Q: What surface does this antibody Fv cover on its target, a bacterial tyrosine-specific protein phosphatase domain-containing protein?
Target: MIRIPDTRLHVGGKVDAELRHDDAWAVVNTAKTVHCEIMGWGNRPPSDHPKYVELEDGQLLSFNWVDGAAYLFDFQDRGVERFTRALDFIDRWYPTKDILINCDQGQSRSPTVALLYLAKRLGTLPDTSFAHARESFQVIYPPYAPKGIADFVSTSWNEIR
Starting binder: VH: QVQLVQSGAEVKKPGASVKVSCKASGYDFIELYLNWVRQATGQGLEWMGGMIPQAGWTGYAQKFQGRVTMTTNTAISTAYMELSSLRSEDTAVYYCVRLTLGIRRRGDSLFLDPWGQGTLVTVSS VL: QSVLTQPPSASGTPGQRVTISCSGSSSNIGRSGVSWYQQLPGTAPKLLIYSNNNRPSGVPDRFSGSKSGTSASLAIGGLQSEDEADYYCAAVDFSGTPTWVFGGGTRLTVL

The predicted pose of the binder on its target:
């Protein structure tokens, strides 16, 4: 788990998601494996379940994202809405709680959401383009290695607010 | 407030190594982003590398790759920079410095603050 | 070169306004926030300005910064004898692996 300097924002992996049980923390899970664990689902999660893609419960927001091609982040054409929901959730808890954003490895999905929050809400990274924000973010988060999530966020940059 | 206190001046011969320490206080050490910058006498500032203790990450300037090693001892809130195969051109003041991210400002908010007091390393035959 | 260019010296008399320039490129100042550092003789650099034009707490308001394109400027109004120091600009260069780059420094003399 890495704390972004001088913020309440933390980026982590699967193991860090246990902080969802600590009232001092608000957690955004961005990994399908952890989402299935939270829901108590095995290797065949029920795709027709109303919380199959996302769950919000108090200080927990959870997405079933897979670190793959860009289209996977736009399920039902709601990608921009879901990323915006993540930023709004972080805004809601940021004044009073420490924030964890996790995926499996802390290299792609979760740091991309942190990058978005820094650029779009805190204003500490450039908001001109994903490419500009990524350059500065790489200085403070060298493990950053996004896959298709970067392509989705780059093409949707101005729509995610 | 974060404070960075460095080890004292050192005199070394060419071919030796030096290990400069930087003790941090006023912040959780594991969460600090630390950089090392040197300044030869009468010269400008030169970035040597950076470290993120909580990630176990270090990155070195290409000029120093293979000669510099940056390590930590978290139990005593101390970072180290070791420079090997010293030569007279390595005579400089060596600074540890915190990388800081400014909050609530548009654009790139990265800056270096605070600085350690500096450690003079003199390399002479 | 990724090195930022500053005039090697500047001077003024008490009460004057002095400006120190910093010239870079599209790979550094053009893409990075600029910070400015004051170095008094025998001391470590001290932050004066970050993110082009922001003063940290404790820096007098007679210090100001600006950026236009690939160039930046530090202005010191109401010059005082204690302002006699070296001044450095800094940015991150993004032409390859991100690195901090600095100006060569400006020696300010107060006459």
């Amino acid at each position: 788990m890495i704390r972004i300097p001088d913020t309440r924002l933390h980026v982590g992996g699967k193991v860090d998601a246990e902080l969802r049980h600590d009232d001092a923390w608000a957690v955004v899970n961005t990994a399908k494996t952890v989402h299935c664990e939270i829901m108590g689902w095995g290797n065949r999660p029920p795709s027709d379940h109303p919380k199959y893609v996302e769950l919000e419960d108090g200080q927990l927001l959870s997405f079933n994202w897979v670190d793959g091609a860009a289209y996977l982040f736009d399920f039902q054409d709601r990608g921009v809405e879901r990323f915006t929901r993540a930023l709004d959730f972080i805004d809601r808890w940021y004044p009073t709680k420490d924030i964890l954003i996790n995926c499996d490895q802390g290299q792609s999905r979760s740091p991309t959401v942190a990058l978005l929050y820094l650029a779009k809400r805190l204003g500490t990274l450039p908001d001109t383009s994903f490419a500009h924000a990524r350059e500065s973010f790489q200085v403070i988060y060298p493990p950053y290695a996004p896959k298709g999530i970067a392509d989705f966020v780059s093409t949707s940059w101005n729509e995610i607010r | 407030q974060v404070q960075l206190v460095q080890s004292g001046a050192e005199v070394k011969k060419p071919g030796a190594s030096v290990k400069v320490s930087c003790k941090a206080s006023g912040y959780d050490f594991i969460e600090l982003y630390l950089n090392w910058v040197r300044q030869a006498t009468g010269q400008g500032l030169e970035w040597m590398g950076g470290m993120i203790p909580q990630a176990g990450w270090t990155g070195y300037a290409q000029k120093f790759q293979g000669r510099v090693t940056m390590t930590t001892n978290t139990a005593i809130s101390t970072a180290y920079m070791e420079l090997s195969s010293l030569r007279s051109e390595d005579t400089a003041v060596y600074y540890c410095v915190r990388l800081t991210l400014g909050i609530r400002r548009r654009g790139d908010s990265l800056f270096l603050d605070p600085w350690g007091q500096g450690t003079l390393v003199t390399v002479s035959s | 070169q990724s090195v930022l260019t500053q005039p090697p010296s500047a001077s003024g008399t008490p009460g004057q306004r002095v400006t120190i320039s910093c010239s870079g490129s599209s790979s550094n100042i053009g893409r990075s926030g600029v910070s400015w550092y004051q170095q008094l003789p025998g001391t470590a650099p001290k932050l004066l300005i970050y993110s082009n034009n922001n003063r940290p707490s404790g820096v007098p308001d007679r210090f100001s910064g600006s950026k236009s394109g690939t160039s930046a400027s530090l202005a010191i109004g109401g010059l005082q004898s204690e302002d006699e120091a070296d001044y450095y600009c800094a940015a991150v260069d993004f032409s390859g692996t991100p690195t901090w780059v600095f100006g060569g420094g400006t020696r300010l003399t107060v006459l």

A: It covers the N-terminal loop, M1 to T7, and a neighbouring patch running from L122 through the E135–I140 helix to P142. Binder residues are marked HC (heavy chain) or LC (light chain), target residues are unmarked, and each chain is numbered sequentially. All structures and outcomes here are model predictions, not experimental results.

Q: What happens to binding with HC L99W and HC D108M?

A: It is predicted to get much weaker. Both CDR-H3 residues originally only graze the target. HC W99 now reaches V139, and HC M108 lies against S136, V139 and I140, but HC R104 loses its backbone hydrogen bond to L122. The added bulk may displace the loop.

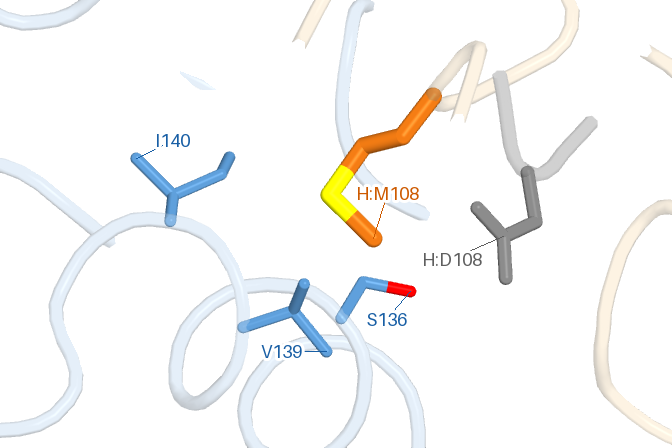
HC D108M near S136, V139 and I140, with the old binder laid onto the new pose (old side chain gray, new orange, target blue). Only one of the repeated predictions is pictured each time, with dashes for its possible hydrogen bonds; the description keeps to bonds found in a majority of the models.

Q: Does HC P53I with HC G102S bind better or worse than the running best?

A: Better, by prediction, and both carry forward. HC position 53 in CDR-H2 makes no steady contact before or after, and HC 102 still just brushes T124. Elsewhere, HC Y33 gains I2, and HC Q54 meets M1 and hydrogen-bonds to its backbone. The effect looks indirect, perhaps through loop shape.

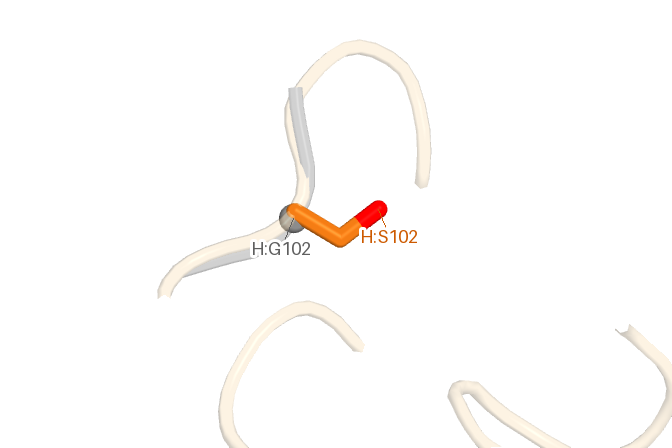
HC G102S, with no target residue close enough to draw.

Q: Is HC Q54V with HC R106T a gain or a loss?

A: A predicted loss. The HC Q54 amide hydrogen-bonds to the backbone of M1 and R3, which valine's side chain cannot do; it keeps only contact with I2. HC T106 gives up arginine's salt bridge to D127 and backbone bond to G123. Either change could be responsible.

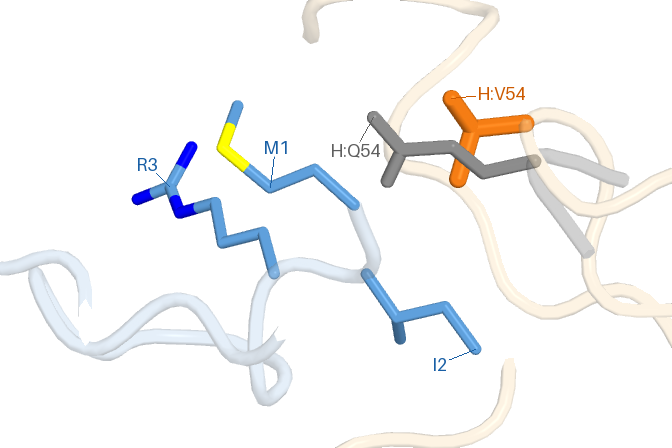
HC Q54V beside M1, I2 and R3.

Q: Suppose we introduce HC E31A and HC Y33M?

A: Predicted binding decreases sharply. In CDR-H1, alanine removes the salt bridge to R3. Methionine still meets P5 and I140, but loses I2 and tyrosine's hydrogen bond to the I140 backbone. New bonds from HC Y27 to D6 apparently fail to compensate.

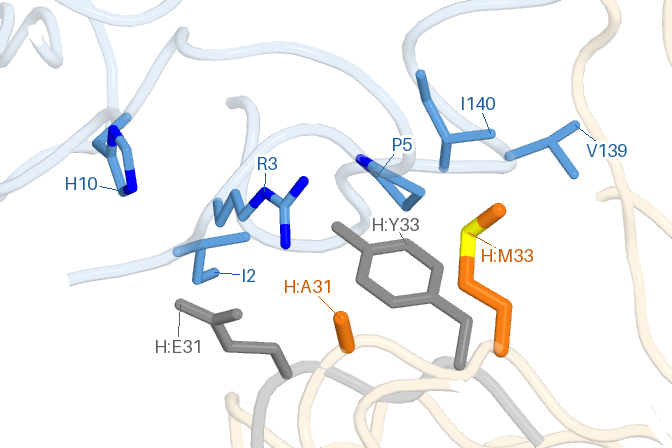
HC Y33M and HC E31A with I2, R3, P5 and I140.

Q: What if we go with HC Q54Y and HC R98K?

A: Binding is expected to weaken. Lysine preserves the salt bridge to D6, but HC Y54 only rests against M1, without glutamine's backbone bonds. HC Y33 also loses I2 and P5, and its hydrogen bond moves from I140 to V139. The larger ring may fit poorly here.

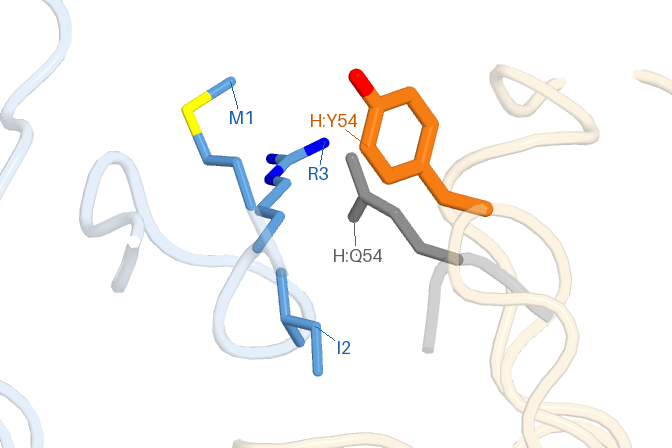
HC Q54Y beside M1, I2 and R3.

Q: Is HC E31W with HC I52V better or worse?

A: Worse; modelled binding drops. Tryptophan spreads over M1, I2 and R3 but cannot pair with the arginine's charge. The shorter HC V52 trades P142 for I2, and HC Q54 loses its bond to R3. Broader contact seems a poor substitute for these polar pairings.

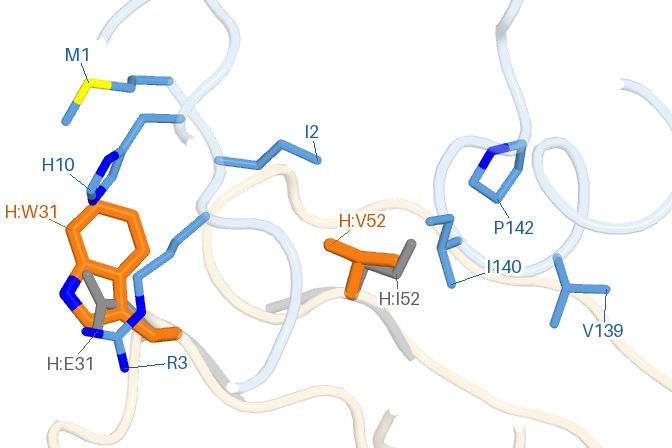
HC E31W and HC I52V with M1, I2, R3 and P142.

Q: Do HC I52N and HC R106K amount to a gain or a loss?

A: A large loss in the prediction. Polar asparagine gives up isoleucine's hydrophobic contact with P142, and HC Y33 slips from I2, P5 and its I140 bond. Lysine keeps the backbone bond to G123 but not the D127 salt bridge. Both replacements at HC 52 lose P142, suggesting that isoleucine's shape matters.

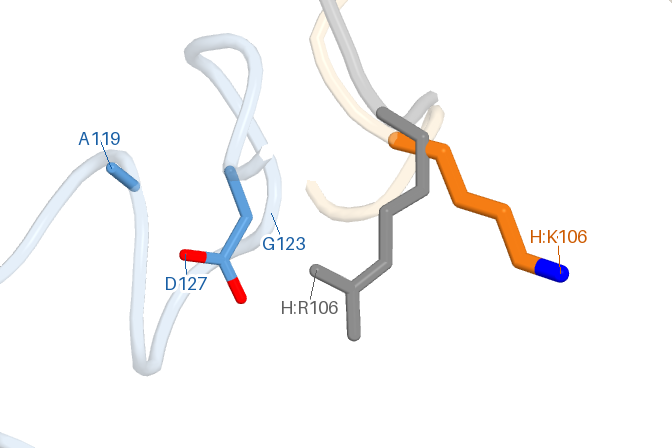
HC R106K near G123 and D127.

Q: What follows from introducing HC Y33D and LC R31S?

A: Computed binding falls steeply, and the complex has no reliable pose. Aspartate puts a charge where a ring lay among hydrophobic I2, P5 and I140, while serine removes the CDR-L1 charge that paired with E135. Both are plausible causes, but the new contacts are unknown.

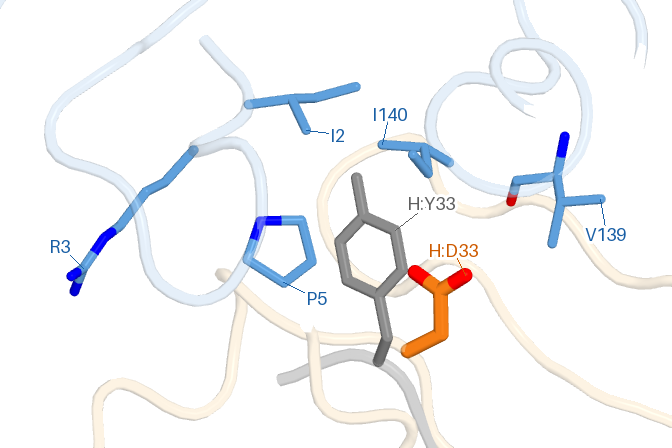
HC Y33D laid onto the earlier design's pose, with I2, P5 and I140.

Q: What happens with HC Y33W and LC R31N?

A: Predicted binding gets much weaker, again with no trustworthy placement. Tryptophan is aromatic but larger than tyrosine and lacks its hydroxyl, and neutral asparagine cannot form the E135 salt bridge. Their separate effects remain unresolved.

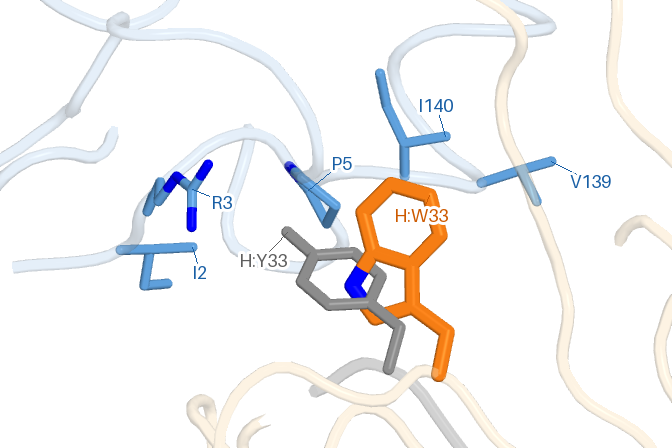
HC Y33W with I2, P5 and I140.

Q: Does HC L101F with HC S102Y bind better or worse?

A: Worse, according to the model. Phenylalanine retains P5 and I140 but loses leucine's contact with T124 and backbone bond to D6. HC Y102, like serine, only skims T124. HC Q54 also lets go of M1, so bulk in CDR-H3 may shift the wider interface.

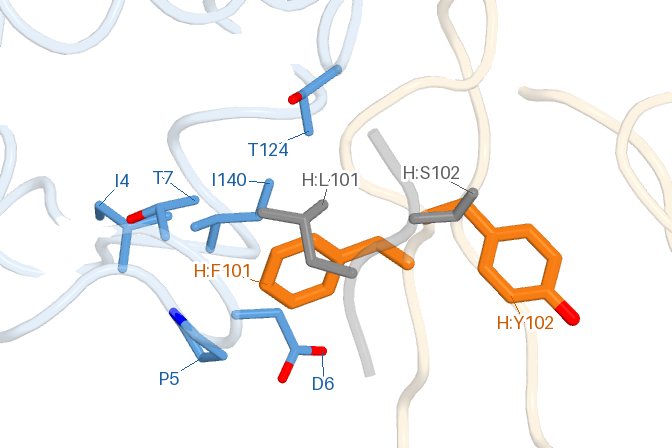
HC L101F and HC S102Y with P5, D6, T124 and I140.

Q: Are HC R104G and HC L110I a gain or a loss?

A: A predicted gain, and both join the running best. HC G104 keeps the bond to L122, which uses only backbone atoms. Where leucine touched just V139, HC I110 nestles against S136, V139 and I140, suggesting a closer fit to the helix. HC G107 gains a backbone bond to G123. HC R106 loses its D127 salt bridge, so that pairing appears dispensable.

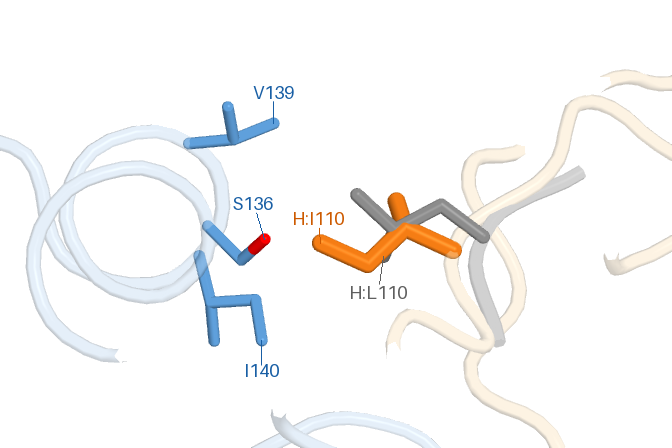
HC L110I against S136, V139 and I140.

Q: Suppose we introduce HC Y33F and HC Q54F?

A: Expected binding decreases greatly. Lacking the hydroxyl, HC F33 loses the hydrogen bond to I140 and shifts from I2 and P5 toward P142. HC F54 touches only M1, without glutamine's bonds. CDR-H3 also loses backbone bonds to L122 and G123. The polar groups probably help hold the binder in register.

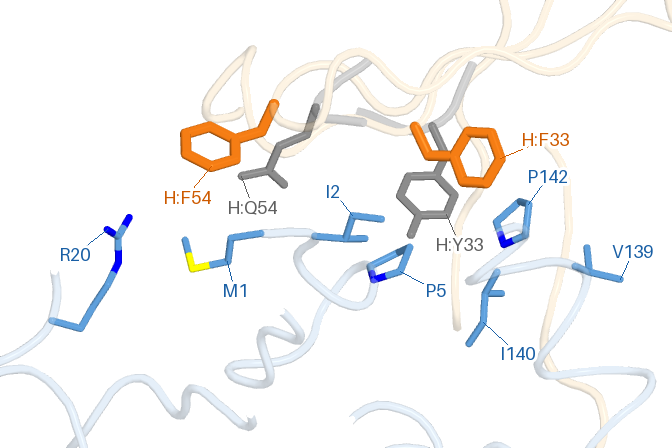
HC Y33F and HC Q54F with M1, I2, P5, I140 and P142.

Q: What happens if we go with HC T100S and HC D108N?

A: Predicted binding is roughly unchanged, so the running best stays. HC S100 is as marginal to D6 as threonine is. HC 108 goes from grazing T124 to hydrogen-bonding with S136, perhaps merely replacing a bond to water.

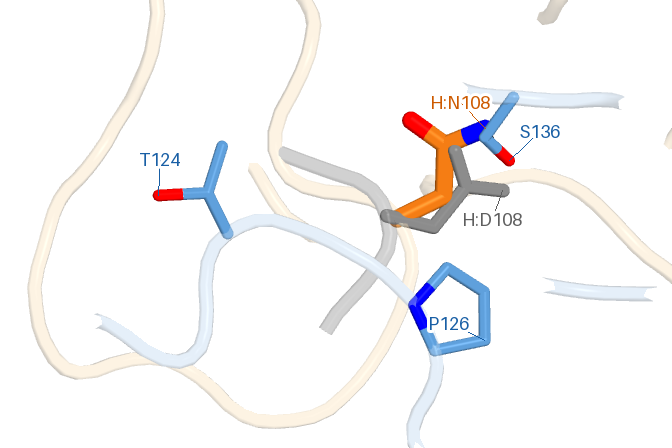
HC D108N near T124, P126 and S136.

Q: Is the candidate with HC R105G and HC S109G better or worse?

A: Better; predicted binding improves, and both are kept. HC 105 stays at the fringe of L122 and G123. HC G109 replaces serine's contact with T124 with a backbone-to-backbone hydrogen bond, and HC S102 gains a bond to T124 through its own backbone. Glycine may let the loop settle closer.

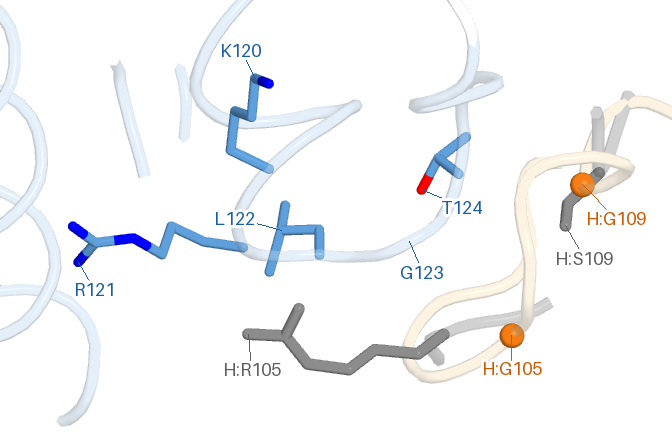
HC R105G and HC S109G with L122, G123 and T124.

Q: Which design is best overall?

A: That last candidate, predicted to bind far better than the start, with a confidently modelled interface. It carries HC P53I, G102S, R104G, R105G, S109G and L110I.
Final binder: VH: QVQLVQSGAEVKKPGASVKVSCKASGYDFIELYLNWVRQATGQGLEWMGGMIIQAGWTGYAQKFQGRVTMTTNTAISTAYMELSSLRSEDTAVYYCVRLTLSIGGRGDGIFLDPWGQGTLVTVSS VL: QSVLTQPPSASGTPGQRVTISCSGSSSNIGRSGVSWYQQLPGTAPKLLIYSNNNRPSGVPDRFSGSKSGTSASLAIGGLQSEDEADYYCAAVDFSGTPTWVFGGGTRLTVL

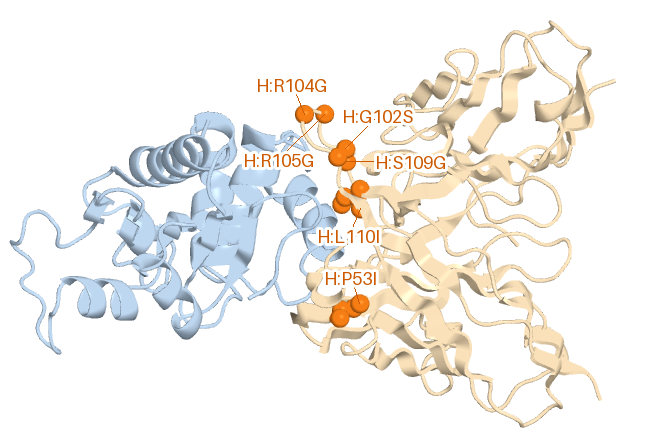
The final complex, with the target pale blue, the binder pale orange and side chains that differ from the start as orange spheres.

Q: What does this target want from a binder?

A: Mutations come in pairs, so individual roles are inferred. The predictions favor tyrosine at HC 33, its ring among I2, P5 and I140 and its hydroxyl available to the I140 backbone, and glutamine at HC 54 for the N-terminal backbone. They favor complementary charges: HC E31 for R3, HC R98 for D6 and LC R31 for E135.

Hydrophobic contacts come from HC I52 and W57 on P142, HC L101 between P5, T124 and I140, and HC I110 and LC F94 along the helix. Beside L122 to T124, the predictions favor a glycine-rich CDR-H3 that bonds through its backbone. They argue against adding bulk to that loop, replacing HC Y33, or trading the polar partners of the N-terminal loop for hydrophobic side chains.